The target was a CENP-V/GFA domain-containing protein from Pezizales: MSQSLTGTCLCASIHFTLPPTPPIKTMACYCHDCRKNSGGPYQTNAMYPASSVEISDTRSTLKSYTIHNTSSGSPKEKLFCGECGCMLFTKPGHYKGEMVVVKTGMLDGDGMERLGLQAELFTRDRPGFCRPLEGCKQIETMPGK

The starting antibody Fv, with heavy (HC) and light (LC) chains each numbered sequentially: VH: QVQLQQSRAELARPGASVKMSCKASGYTFTDYSMQWVKQRPGQALEWIGYIFAYYGLKKNNQKFKDKATLTADKSSSTAYMQLSSLTSDDSAVYYCARFGAEDDYWGQGTTLTVSS VL: DIVLTQSPAILSVTPGDSVSLSCRASQSIKTNLHWYQQRSHESPRLLITYASTLESGIPSRFSGNGSGTDFTLNINSVETEDFGMYFCQQSKNLSRTFGGGTKLEIK

Structure prediction before any mutation:
Amino acid sequence: MSQSLTGTCLCASIHFTLPPTPPIKTMACYCHDCRKNSGGPYQTNAMYPASSVEISDTRSTLKSYTIHNTSSGSPKEKLFCGECGCMLFTKPGHYKGEMVVVKTGMLDGDGMERLGLQAELFTRDRPGFCRPLEGCKQIETMPGK
Amino acid sequence: QVQLQQSRAELARPGASVKMSCKASGYTFTDYSMQWVKQRPGQALEWIGYIFAYYGLKKNNQKFKDKATLTADKSSSTAYMQLSSLTSDDSAVYYCARFGAEDDYWGQGTTLTVSS
Amino acid sequence: DIVLTQSPAILSVTPGDSVSLSCRASQSIKTNLHWYQQRSHESPRLLITYASTLESGIPSRFSGNGSGTDFTLNINSVETEDFGMYFCQQSKNLSRTFGGGTKLEIK
């Protein structure tokens, strides 16, 4: 079966390991927060139970920032490397700390391709230069909205 | 619409075991943990533990480590809790719950009475 | 483990009074504190998340504040349907804990 995927920030001070079980969801999000966080038109995400993601941060470089004005109405914790600035995770307040959303751009090797994407969110905000991804569910805002 | 339907009230003898269920509907069962909470009459809520069905991940309050066993069946969207070696202290209402920031859902409770 | 201590244990008031219920955490939980109401013979009902965010459908006479270790639930002008038990819950870690509760009762 597949080996567990790993990821690192640019400076390699933070390393993480994903469980061999597939993520709950994989998605690309075009919302304005995701644009600012990624520096691109979208952020690619994989959702996992927080307890299933093993994080190594021996130099204590992982920092957090709380985003309060979210579309869900709950605060969202942004987790990033304080040395190199890479954002690795968010923790949506909706799940009260039980879920972590991994930024799949941080995955080593072909990890991003191996996880793929199941859906695109906030497609109403998709820039004209982006085309819908074939095979992905298209959701104008969020599931159920 | 989200619903958590718990199994019927249980009557048990000391030393026995019971297994109660919580059937979820109206949401994707594997997107959330299922939480279990104990409440004796007139007393505080006491967290027992949770299970993430998709991953088989569990965590129990240390107090309940040898008392409560949590399982789930993904195909029927049903969580289970087995209580073993029952004593009168186990007489309580037991809730399942899906915790959320803006959409918290609780089952109706299953009453367990342990008597000789 | 994170211990939540609620005070007072019982609060006797007349409808129309304004009250404050306290929840104190044994260590900092930032704003990871939630308030529940439980009326007799009912399942708990979420009132406030993350210390201060009022849940949809909850009357505006309820409010919450605090961070770190000290948290307060305020009820402005208590109504008869507000009598019952109030619990705080922390979500700082995955080992959820509840406070011992405050019973709000009619004087």

All structures and effects on binding were computed rather than measured, and may be mistaken.

## Candidate 1: LC Lys30His

LC Lys30His, in CDR-L1, ranked far worse than the starting sequence. The lysine had only grazed target Ser64, yet the variant could not be placed reliably on the target. So slight a contact did not explain the result.

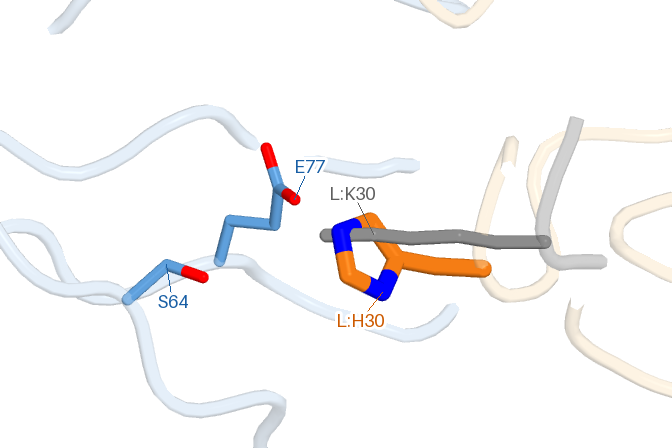
LC Lys30His near target Ser64 and Glu77, with the old side chain gray, the new one orange and target residues blue. The close-ups each come from a single predicted structure, whose polar contacts are dashed; the text counts only contacts that most of the models share.

## Candidate 2: HC Gly100Gln

HC Gly100Gln, in CDR-H3, was predicted to strengthen binding and entered the parent sequence. Glycine had offered a backbone hydrogen bond to target Lys96, whereas glutamine lay against target His94 and hydrogen-bonded to it. LC Tyr50 also gained contact with target Ser74, while LC Arg96 lost its packing against target Glu98. The new side chain probably filled space that glycine had left empty.

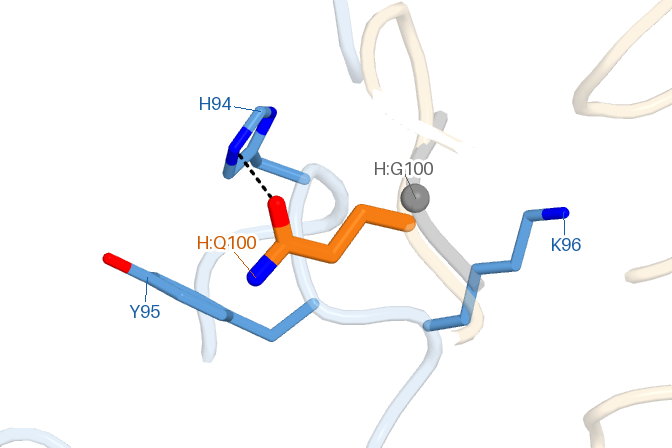
HC Gly100Gln with target His94, Tyr95 and Lys96.

## Candidate 3: HC Phe52Ile and LC Tyr50Trp

Pairing HC Phe52Ile in CDR-H2 with LC Tyr50Trp in CDR-L2 was predicted to be strongly deleterious. The phenylalanine had rested on target Pro49 and Met99. The tyrosine had covered target Ser74, Pro75 and Gly93, hydrogen-bonding to the Gly93 backbone. No dependable complex emerged. Isoleucine lacks the flat ring, and tryptophan is bulkier and has no hydroxyl, so either could have spoiled the fit.

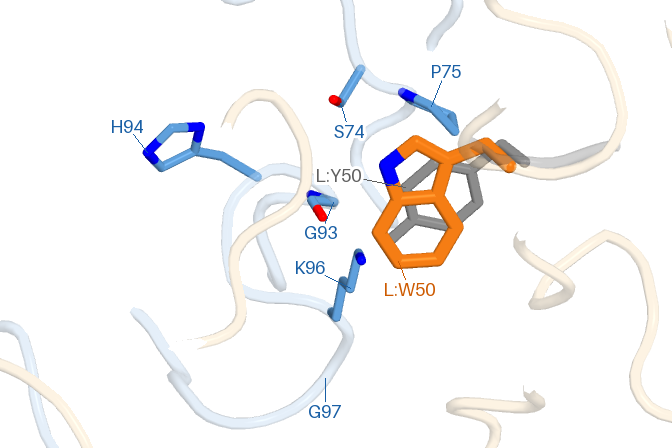
LC Tyr50Trp laid onto the parent's pose, near target Ser74, Pro75 and Gly93.

## Candidate 4: HC Asp104Gly

HC Asp104Gly, in CDR-H3, was predicted to destabilize the complex severely. The aspartate had formed a salt bridge with target Lys96, and without it the binding mode became uncertain. Losing the countercharge was a likely cause, although glycine might also have loosened the loop.

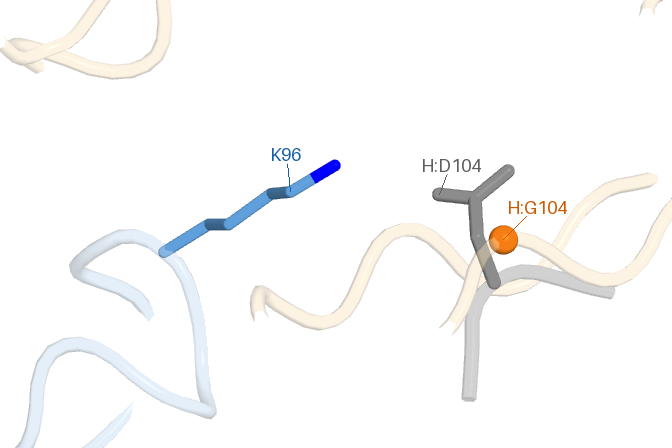
HC Asp104Gly superimposed on the parent's pose, beside target Lys96.

## Candidate 5: HC Glu102Met and LC Ser91Val

With HC Glu102Met in CDR-H3 and LC Ser91Val in CDR-L3, the candidate ranked far worse. In the parent, the glutamate had just brushed target Ser72, while the serine had sat against target Lys96. The new contacts could not be modelled reliably. A branched valine might have crowded the lysine, but its effect could not be separated from that of removing the glutamate's charge.

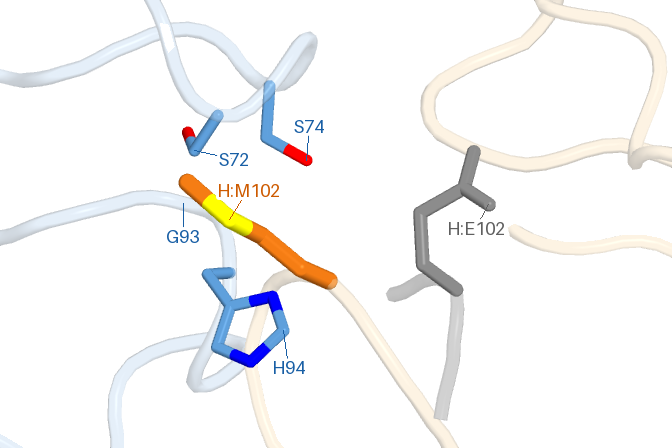
HC Glu102Met laid onto the parent's pose, near target Ser72, Ser74 and His94.

## Candidate 6: HC Phe52Asp and HC Asp104Tyr

HC Phe52Asp and HC Asp104Tyr together were predicted to weaken binding greatly, and gave no convincing complex. The first put a charge where a ring had met nonpolar target Pro49 and Met99. The second again removed the acidic partner of target Lys96. Either might have been enough.

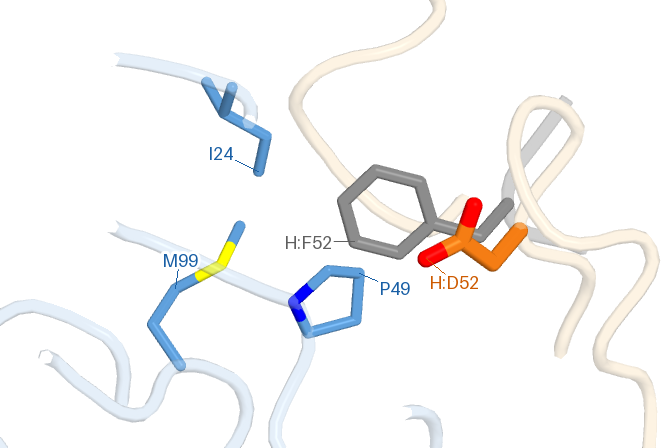
HC Phe52Asp overlaid on the parent's pose, with target Ile24, Pro49 and Met99.

## Candidate 7: HC Asp103Glu

The CDR-H3 substitution HC Asp103Glu was predicted to be neutral and was not kept. Neither acid touched the target consistently, which probably made the extra methylene easy to accommodate. Hydrogen bonds appeared between the HC Gln100 backbone and target Lys96, and between HC Glu102 and target His94, without a net benefit.

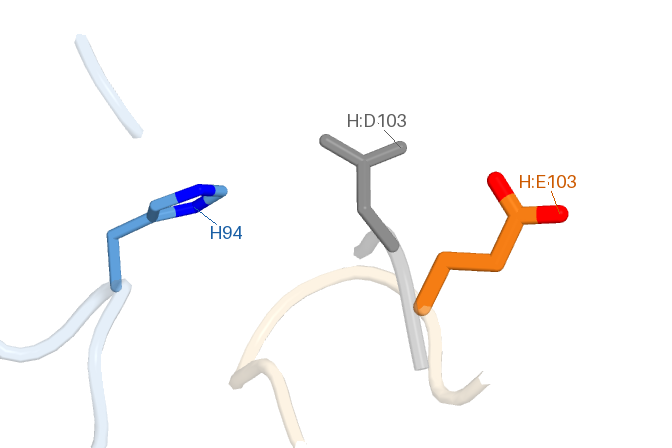
HC Asp103Glu with target His94.

## Candidate 8: HC Ser33Tyr and HC Gln35Ile

Changing CDR-H1 by HC Ser33Tyr and HC Gln35Ile was predicted to be highly deleterious. Both original residues had hydrogen-bonded to target Glu98, and the variant found no well-defined placement. Tyrosine may have been too large, and the isoleucine side chain cannot donate a hydrogen bond to a carboxylate.

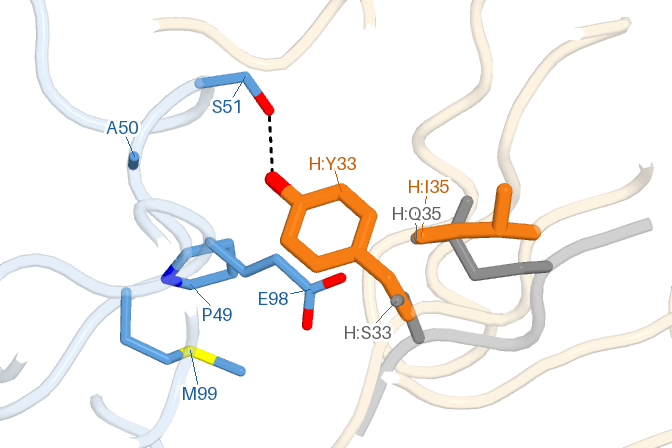
HC Ser33Tyr and HC Gln35Ile near target Pro49, Glu98 and Met99.

## Candidate 9: HC Phe52Pro and HC Gln100Leu

The combination of HC Phe52Pro and HC Gln100Leu ranked far worse, with no trustworthy bound structure. Proline removed the aromatic ring from target Pro49 and Met99 and could have distorted CDR-H2. Leucine could not reproduce glutamine's hydrogen bond to target His94, though it might still pack there. This pair alone did not show which change mattered.

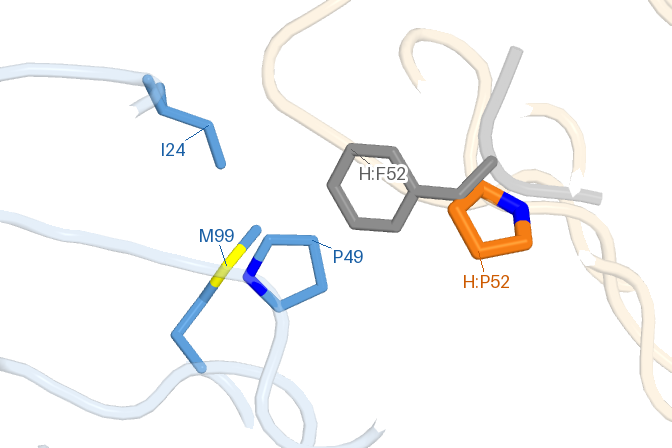
HC Phe52Pro laid onto the parent's pose, beside target Ile24, Pro49 and Met99.

## Candidate 10: HC Ala101Gly

With HC Ala101Gly, in CDR-H3, the modelled interface deteriorated. The main-chain hydrogen bond to target His94 survived, but alanine's packing against that residue disappeared. HC Gln100 shifted from target His94 to Glu98, and HC Tyr50 lost a hydrogen bond to target Ser51, while the HC Phe99 backbone gained one to target Lys96. The methyl group seemed both to provide contact and to steady the loop.

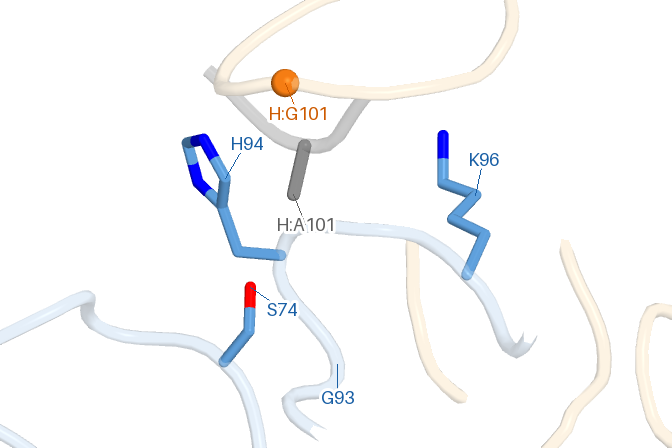
HC Ala101Gly with target Ser74, Gly93, His94 and Lys96.

## Candidate 11: HC Gln100Trp and LC Thr53Ser

HC Gln100Trp, combined with LC Thr53Ser in CDR-L2, was predicted to destabilize the complex greatly. Glutamine had engaged target His94, whereas threonine had only skimmed target Gly73. No reliable structure resulted. An indole too bulky for the site was a plausible explanation, but was not tested alone.

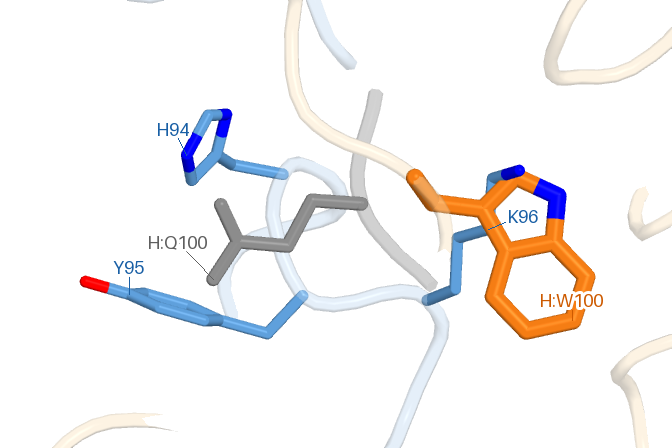
HC Gln100Trp superimposed on the parent's pose, with target His94, Tyr95 and Lys96.

## Candidate 12: HC Asp31Glu and LC Thr53Lys

HC Asp31Glu in CDR-H1 and LC Thr53Lys improved the modelled interface, and both joined HC Gln100 in the parent sequence. Glutamate leaned on target Ile24 as aspartate had. The longer lysine turned a marginal touch on target Gly73 into packing and hydrogen-bonded to target Ser74. That reach may have helped, though neither substitution was isolated. The gain came despite losing the contact of HC Leu57 with target Ser52, the hydrogen bond from HC Gln100 to target His94, and the HC Asp104 salt bridge.

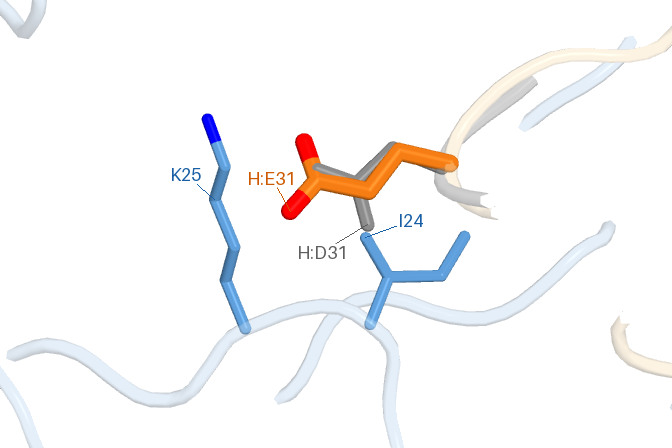
HC Asp31Glu beside target Ile24 and Lys25.

## Candidate 13: HC Tyr54Arg and HC Gln100Leu

HC Tyr54Arg in CDR-H2, together with HC Gln100Leu, was predicted to be beneficial, and both were carried forward. Tyrosine had rested on target Thr21; arginine instead hydrogen-bonded to the backbone of target Pro22 and Pro23 and lay along Ile24. Proline carbonyls are natural acceptors for a guanidinium group. Leucine kept the packing against target His94 and extended it to Tyr95, and the HC Asp104 salt bridge returned. Credit belonged to the pair, but leucine's acceptance here suggested that proline had been the main problem in candidate 9.

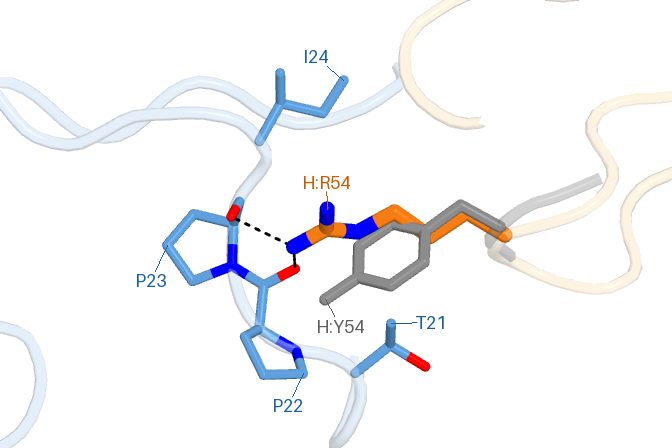
HC Tyr54Arg with target Thr21, Pro22, Pro23 and Ile24.

## Candidate 14: HC Arg54His and HC Leu57His

HC Arg54His and HC Leu57His, both in CDR-H2, ranked worse and were dropped. The shorter HC His54 held on to target Pro22 and Ile24 but lost the bond to Pro23. HC His57 kept leucine's contact with target Pro49, added Pro19 and Ser52, and hydrogen-bonded to Thr21. Meanwhile HC Tyr55 lost contact with target Pro19 and Tyr48, perhaps displaced by its neighbour. The losses apparently outweighed even a new salt bridge from HC Glu31 to target Lys25 and a hydrogen bond from LC Gln89 to target Lys96.

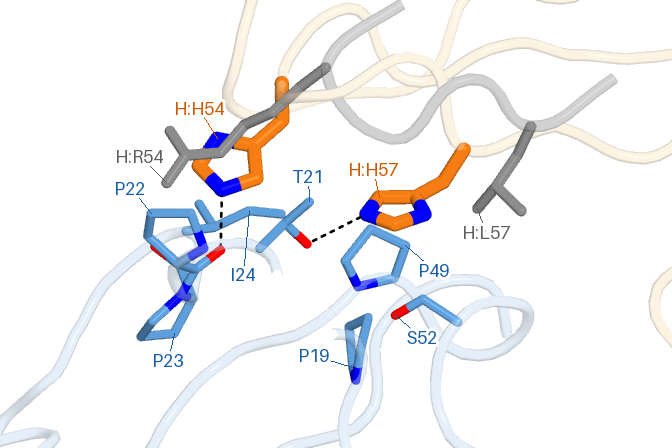
HC Arg54His and HC Leu57His near target Pro19, Thr21, Pro22, Pro23 and Pro49.

## The resulting design

Candidate 13 was the best overall and ranked far better than the start, with a confidently modelled interface. It carried HC Asp31Glu, HC Tyr54Arg, HC Gly100Leu and LC Thr53Lys.

Its sequence: VH: QVQLQQSRAELARPGASVKMSCKASGYTFTEYSMQWVKQRPGQALEWIGYIFARYGLKKNNQKFKDKATLTADKSSSTAYMQLSSLTSDDSAVYYCARFLAEDDYWGQGTTLTVSS VL: DIVLTQSPAILSVTPGDSVSLSCRASQSIKTNLHWYQQRSHESPRLLITYASKLESGIPSRFSGNGSGTDFTLNINSVETEDFGMYFCQQSKNLSRTFGGGTKLEIK

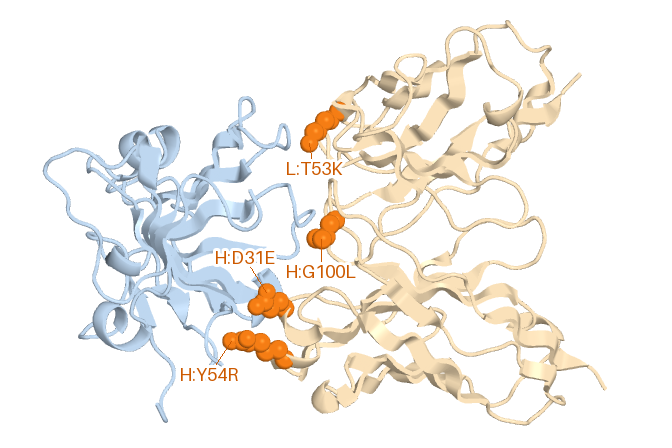
The final complex, with the target pale blue, the binder pale orange and side chains differing from the start as orange spheres.

## What the target wanted

The predictions favored enclosing target Lys96 with an acid at HC 104 and the polar LC His34, Tyr36 and Ser91, while a small donor, HC Ser33, met target Glu98. Target His94 and Tyr95 suited modest nonpolar side chains, HC Leu100 and Ala101. Aromatic HC Phe52 and Tyr55 covered the patch around target Ile24 and Pro49, and LC Tyr50 covered target Pro75 and Gly93. Long donors, HC Arg54 and LC Lys53, reached the target backbone.

The predictions disfavored glycine at HC 101 or 104 and, for unclear reasons, histidine at LC 30. On the weaker evidence of paired substitutions, they also argued against removing the ring at HC 52, placing tryptophan at HC 100 or LC 50, putting histidines at HC 54 and 57, and making the partners of target Lys96 and Glu98 bulky or nonpolar.